Engineer: How does a helical minibinder cover a surface that mixes greasy side chains with exposed backbone and scattered charges? That is the problem posed by this Roadblock/LAMTOR2 domain-containing protein from Parapedobacter.

The target sequence is MKNQDDMKAFLENINELVFVVCEANGGAFTAIEGNLGLIAMGDSEESLHTAIREQVNTFFKGKFSGIVRVRTFTDTVLSITPRP

The starting binder is PKDILDEIMDERIFRLLDRIFNEQLPRLLRLLVEFVKKKRSAEDEGDDGEEEELIEEMVEDFKDWSKERRKKVKKKLRKNRKAWEARKKKKKKQ

Analyst: Nonpolar patches need burying, and polar groups that lose water need new partners. All structures and binding changes here are computed, not measured.

Engineer: The first step is M58R and K76R, in the binder's second helix. What happens?

Analyst: Predicted binding is essentially unchanged, so the start remains the working design. Arg58 trades methionine's contact with target Met7 for a hydrogen bond to Asn3 and a salt bridge to Asp6. Arg76, like lysine, lies against target Ile39.

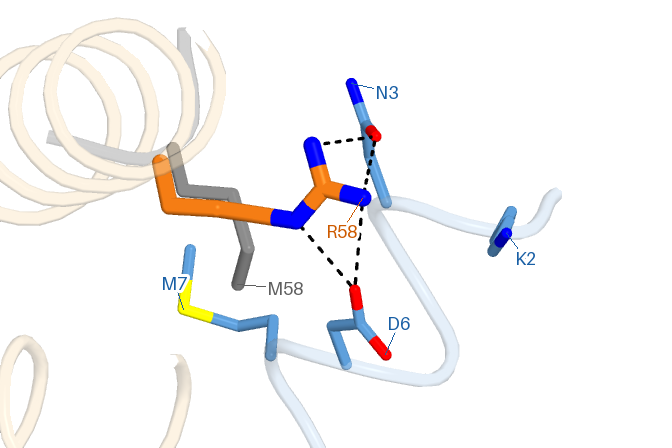
M58R near target Asn3, Asp6 and Met7, with the old side chain gray, the new one orange and target residues blue. Here and below, any dashes link polar atoms that lie close in one sampled model; the text counts only contacts that most of the models share.

Engineer: What about F21L in the first helix, with R69L and W84R in the second?

Analyst: They are predicted to be very damaging, leaving no reliable placement. In the working design, Phe21 spans target Val18, Val20 and Ile32 through Asn35, Arg69 hydrogen-bonds to the Leu36 and Gly37 backbone, and Trp84 covers Asn25 and Ala28. Leucine offers neither a broad ring nor side-chain hydrogen bonds.

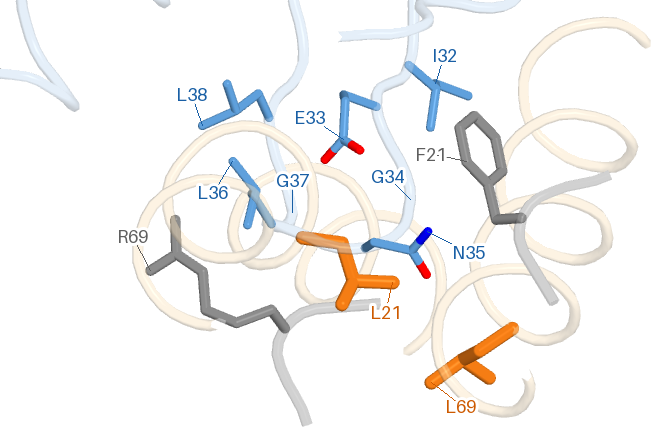
F21L and R69L overlaid on the earlier pose, beside target Ile32 through Leu38.

Engineer: And W65M with R70A, in the second helix?

Analyst: The modelled interface deteriorates sharply. Trp65 nestles against target Leu11, Leu36 and Phe59, whereas methionine only grazes the leucines. Alanine forfeits Arg70's hydrogen bonds to target Asn35 and the Gly34 backbone. Either loss could matter.

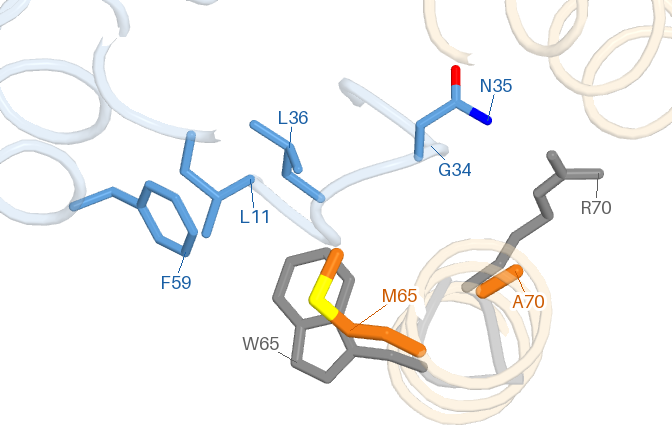
W65M and R70A with target Leu11, Gly34, Asn35, Leu36 and Phe59.

Engineer: How do L17M, in the first helix, and R70K fare?

Analyst: Predicted binding is reduced. Met17 keeps target Ile32 but exchanges Val20 for Cys22. Lys70 preserves arginine's charge yet loses its hydrogen bonds, which suggests that the forked guanidinium group matters.

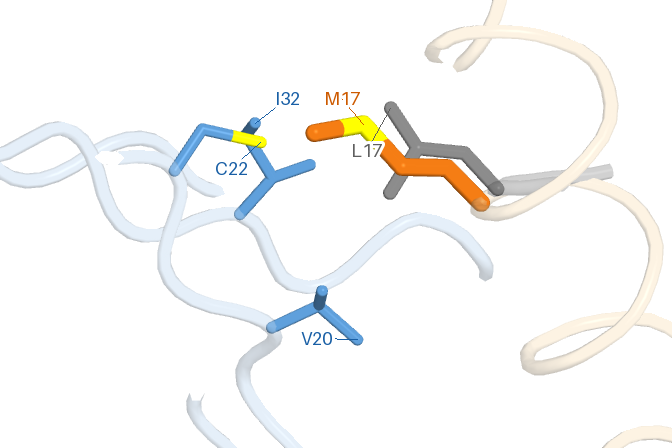
L17M among target Val20, Cys22 and Ile32.

Engineer: Next are F21H, M58L and, in the binder's loop, E45Q.

Analyst: That is a much poorer predicted binder, and its pose shifts. His21 hydrogen-bonds to target Asn35 but abandons phenylalanine's nonpolar contacts, plausibly because its ring is smaller and more polar. Leu58 trades target Met7 for Asn3. Position 45 has no steady partner either way.

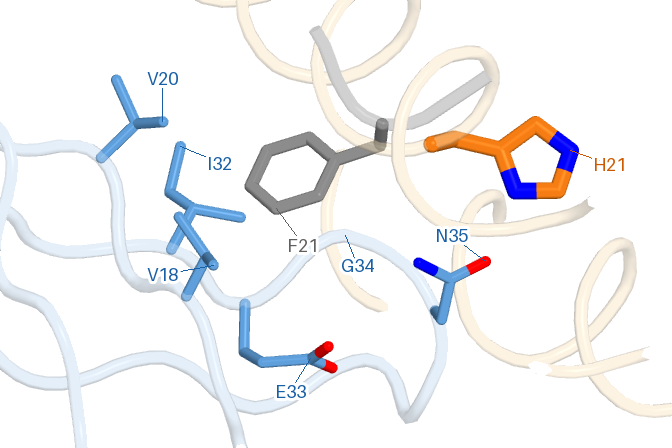
F21H beside target Val18, Val20, Ile32 and Asn35.

Engineer: What of R12Q in the first helix, with L54M and F62H in the second?

Analyst: The predicted loss is large, with no dependable docking. Glutamine cannot reproduce Arg12's salt bridge to target Asp75, and histidine brings polarity to where Phe62 meets Met7, Phe10 and Leu36. Leu54 only brushes target Asn3 to begin with.

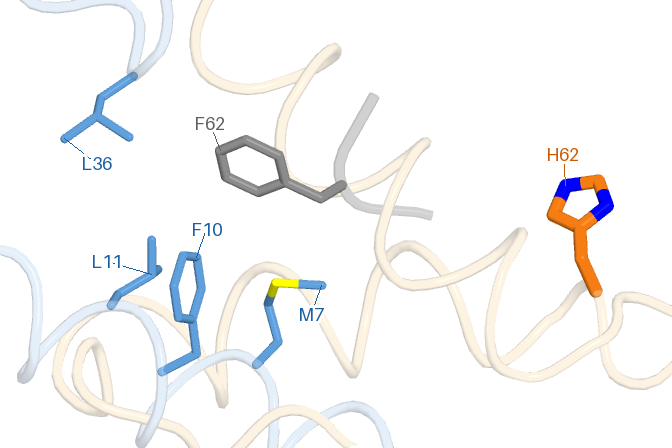
F62H overlaid on the earlier pose, near target Met7, Phe10, Leu11 and Leu36.

Engineer: And R27M in the first helix, with E57S and M58L in the second?

Analyst: The modelled interface deteriorates. Uncharged Met27 gives up the salt bridge to target Glu16, a possible cause. Ser57 retains glutamate's hydrogen bond to target Asn3, and Leu58 again loses Met7.

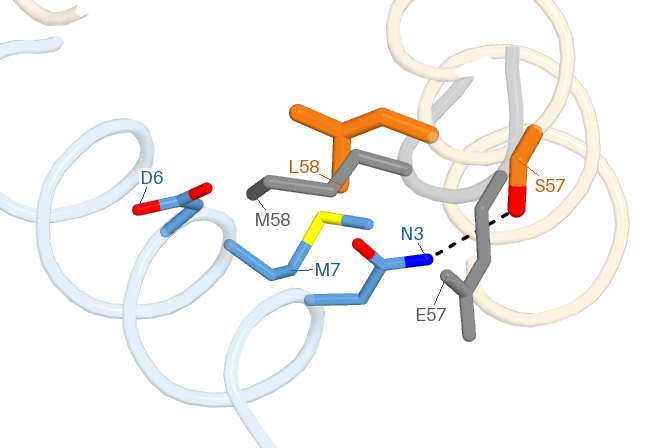
M58L and E57S near target Asn3, Asp6 and Met7.

Engineer: What follows from R69V, R70G and L77V, all in the second helix?

Analyst: Predicted binding is reduced. Val69 still touches target Leu36 and Gly37, but both arginines' hydrogen bonds vanish, probably leaving the target's loop backbone less well satisfied. The shorter Val77 keeps target Ile32 and loses Thr30.

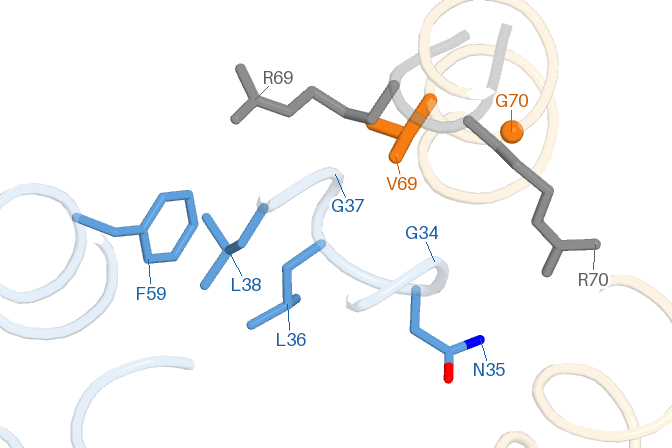
R69V and R70G along target Gly34 through Leu38.

Engineer: Then M9V in the first helix, with V73G and W84R in the second?

Analyst: These are predicted to be severely damaging, and the binder's position becomes uncertain. Met9, which reaches target Val77, is shortened. Glycine removes the side chain meeting target Ile32 and Gly37 and may loosen the helix, while arginine replaces the ring over Ala28.

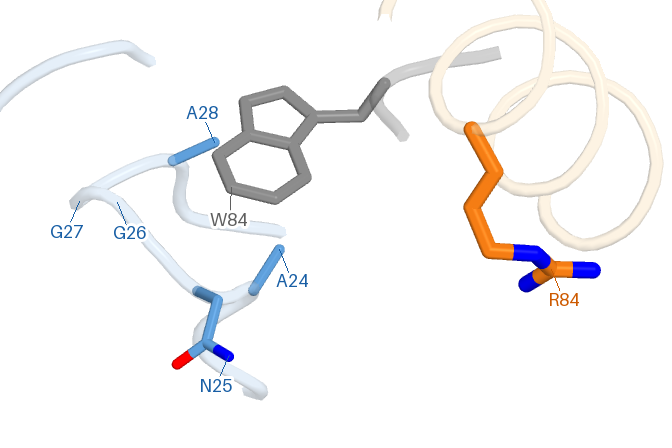
W84R overlaid on the earlier pose, by target Ala24 through Ala28.

Engineer: What about L16I, in the first helix, with R70A and W84R?

Analyst: The predicted loss is again large, without a trustworthy pose. Isoleucine branches closer to the backbone than Leu16, which contacts target Phe73, and alanine removes Arg70's hydrogen bonds. W84R recurs in variants that cannot be placed, though never alone.

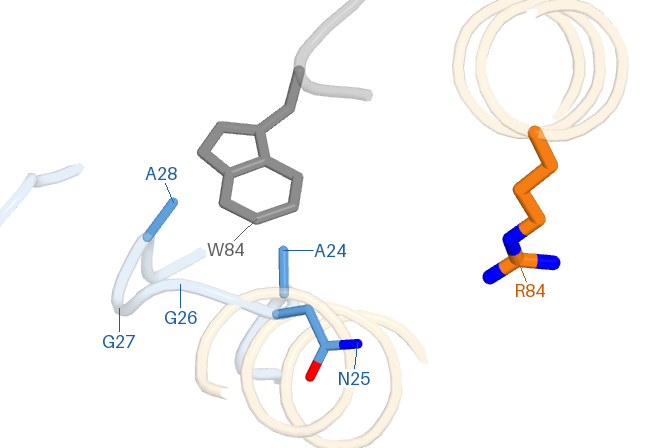
W84R overlaid on the earlier pose, near target Asn25, Gly26 and Ala28.

Engineer: How about M58E, D61E and L77V, in the second helix?

Analyst: The modelled interface improves, and this becomes the working design. Glu58 leaves target Asp6 and Met7 to hydrogen-bond with the Met1 backbone. Glu61 moves from skimming Met7 to skimming Met1 and Lys2, and binder Leu32 and Phe35 also reach Met1. Acidic side chains plausibly suit this positively charged chain end. Val77 again keeps only target Ile32, and its contribution is unclear.

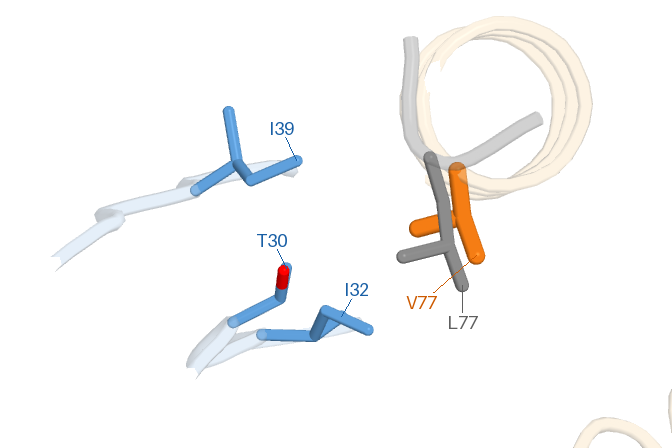
L77V near target Thr30, Ile32 and Ile39.

Engineer: From there, what do F35V in the first helix and V73Y in the second do?

Analyst: They give a far poorer predicted binder with no settled placement. Valine lacks the reach of Phe35, which covers target Met1, Ala9 and Phe10. Tyrosine may be too bulky where Val73 meets target Ile32 and Gly37.

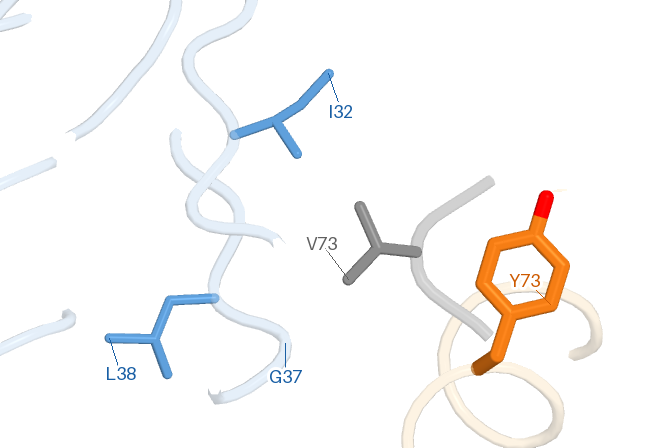
V73Y overlaid on the earlier pose, against target Ile32, Gly37 and Leu38.

Engineer: And Q24G with L25G, midway along the first helix?

Analyst: Predicted binding is greatly reduced, and no convincing pose emerges. The side chains touching target Val18 and Asn35, respectively, disappear. Adjacent glycines may also destabilize the helix.

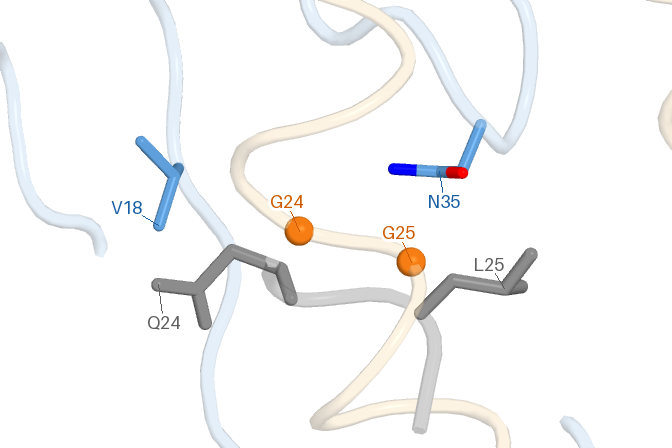
Q24G and L25G with target Val18 and Asn35.

Engineer: What about S66H and N80W, in the second helix?

Analyst: The modelled interface deteriorates markedly. His66 still hydrogen-bonds to target Asn35, whose backbone serine binds. Trp80 turns a glancing contact with target Met41 into packing and hydrogen-bonds to Thr30. However, the pose shifts and contacts elsewhere are lost, so the added bulk may disturb the overall fit.

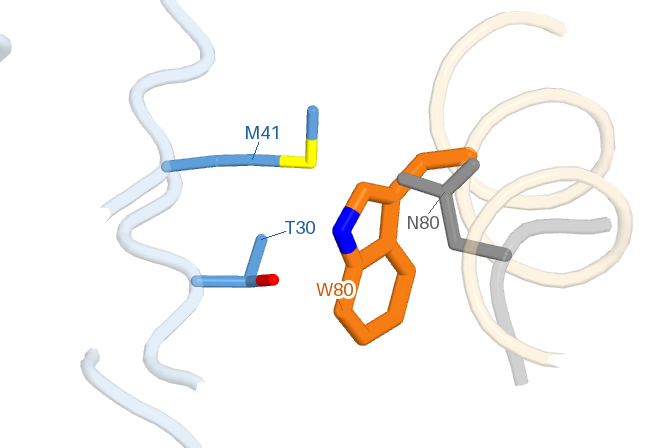
N80W beside target Thr30 and Met41.

Engineer: What comes of L17A and V77H, one in each helix?

Analyst: The pair is predicted to be advantageous and joins the working design. Ala17 still touches target Val20, while His77 extends valine's Ile32 contact to Cys22 and Thr30. Binder Ile13 also gains Cys22. Trimming one side chain may make room for the other over the target's strands, but neither substitution is isolated.

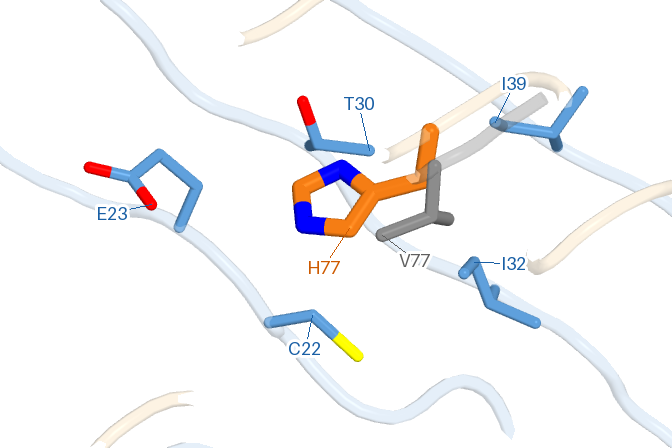
V77H among target Cys22, Thr30 and Ile32.

Engineer: And Q24L with L25F, in the first helix?

Analyst: That is a poorer predicted binder. Leu24 adds target Glu16 and Leu17 to glutamine's Val18 contact, and Phe25 stays against Asn35. Binder Arg81 loses its salt bridge to target Glu23, but other salt bridges form, so the contacts do not clearly explain the result.

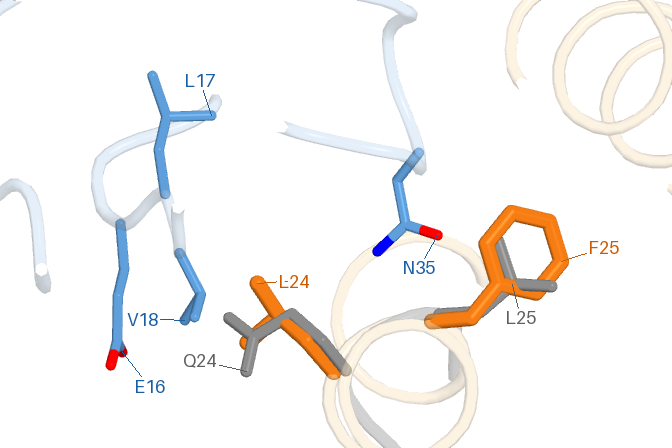
Q24L and L25F near target Glu16, Leu17, Val18 and Asn35.

Engineer: How do Q24G and L31E in the first helix fare with K76R in the second?

Analyst: They bring a large predicted loss and no credible docking. Glycine removes the side chain meeting target Val18, and glutamate puts charge where Leu31 meets the nonpolar Ile14. K76R, beside target Ile39, is less suspect, since the first step accommodates it.

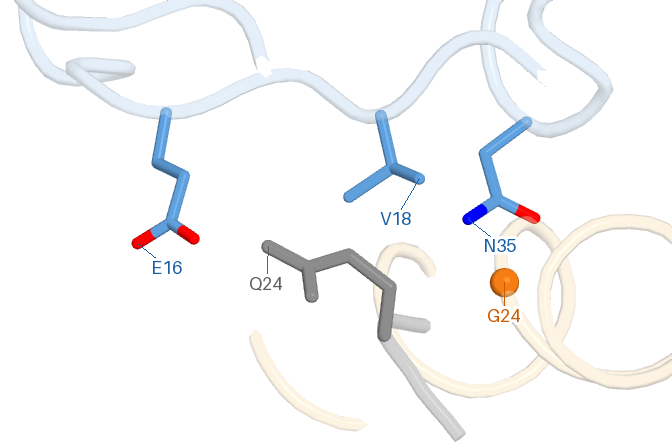
Q24G overlaid on the earlier pose, near target Glu16, Val18 and Asn35.

Engineer: What about A17L with H77Q?

Analyst: Predicted binding is sharply reduced, with no reliable pose. Leucine restores bulk beside target Val20, and glutamine removes the ring over Cys22, Thr30 and Ile32. Earlier working designs accommodate Leu17, so the combination, or glutamine itself, seems the likelier problem.

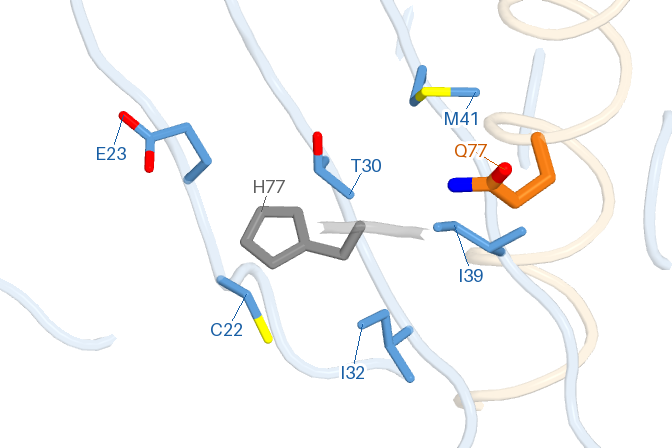
H77Q overlaid on the earlier pose, near target Cys22, Thr30 and Ile32.

Engineer: And L25F with N80F, one in each helix?

Analyst: They are predicted to be tolerated, without displacing the working design. Phe25 keeps leucine's contact with target Asn35, and Phe80 adds Ala28 to asparagine's Met41 contact. Binder Arg81 again loses its salt bridge. This hints that Q24L causes the earlier deterioration, although Phe80 could be compensating here.

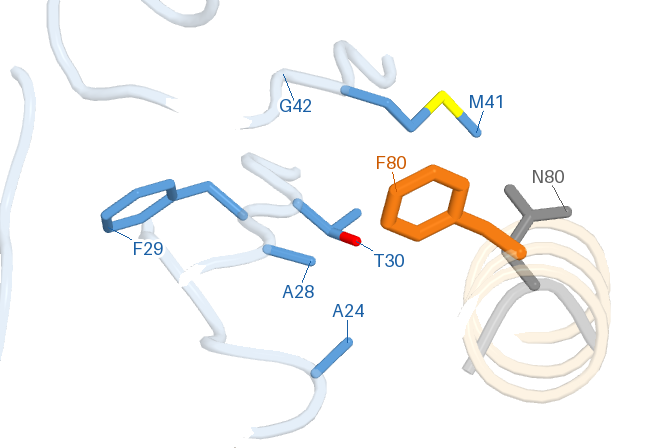
N80F near target Ala28, Thr30 and Met41.

Engineer: Which design comes out best overall?

Analyst: The one carrying L17A, M58E, D61E and His77, reached through L77V and then V77H. It is a far better predicted binder than the start, with a confidently modelled interface.

Its sequence is PKDILDEIMDERIFRLADRIFNEQLPRLLRLLVEFVKKKRSAEDEGDDGEEEELIEEEVEEFKDWSKERRKKVKKKHRKNRKAWEARKKKKKKQ

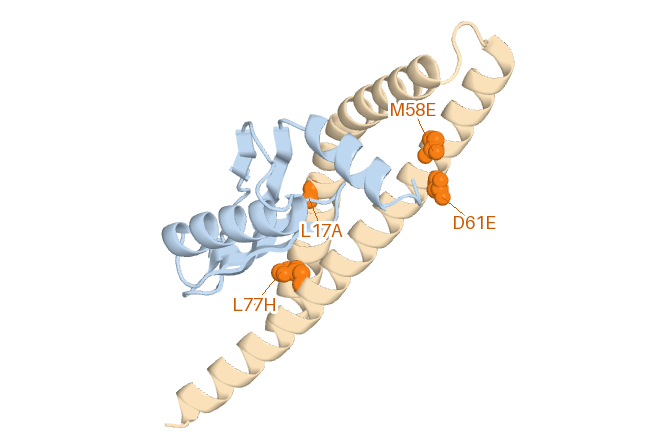
The final complex, with the target pale blue, the binder pale orange and side chains that differ from the start as orange spheres.

Engineer: So what does this target want from a binder?

Analyst: The substitutions come in groups, so individual roles are inferred. The predictions favor aromatic rings at binder position 21 over target Val20 and Ile32, at 35 and 62 around Phe10, at 65 against Leu36 and Phe59, and at 84 by Ala28. They also favor a compact Val73, and Ala17 paired with His77 over the strands.

Among polar groups, they favor Ser66, Arg69 and Arg70 bonding to the backbone of the target's Gly34 to Gly37 stretch, Arg12 and Arg27 facing target Asp75 and Glu16, and glutamates at 58 and 61 near target Met1. They disfavor shrinking or polarizing the aromatic anchors, replacing those arginines, putting glycine in the helices and placing charge against target Ile14. Extra bulk that adds contacts brings no dependable predicted gain.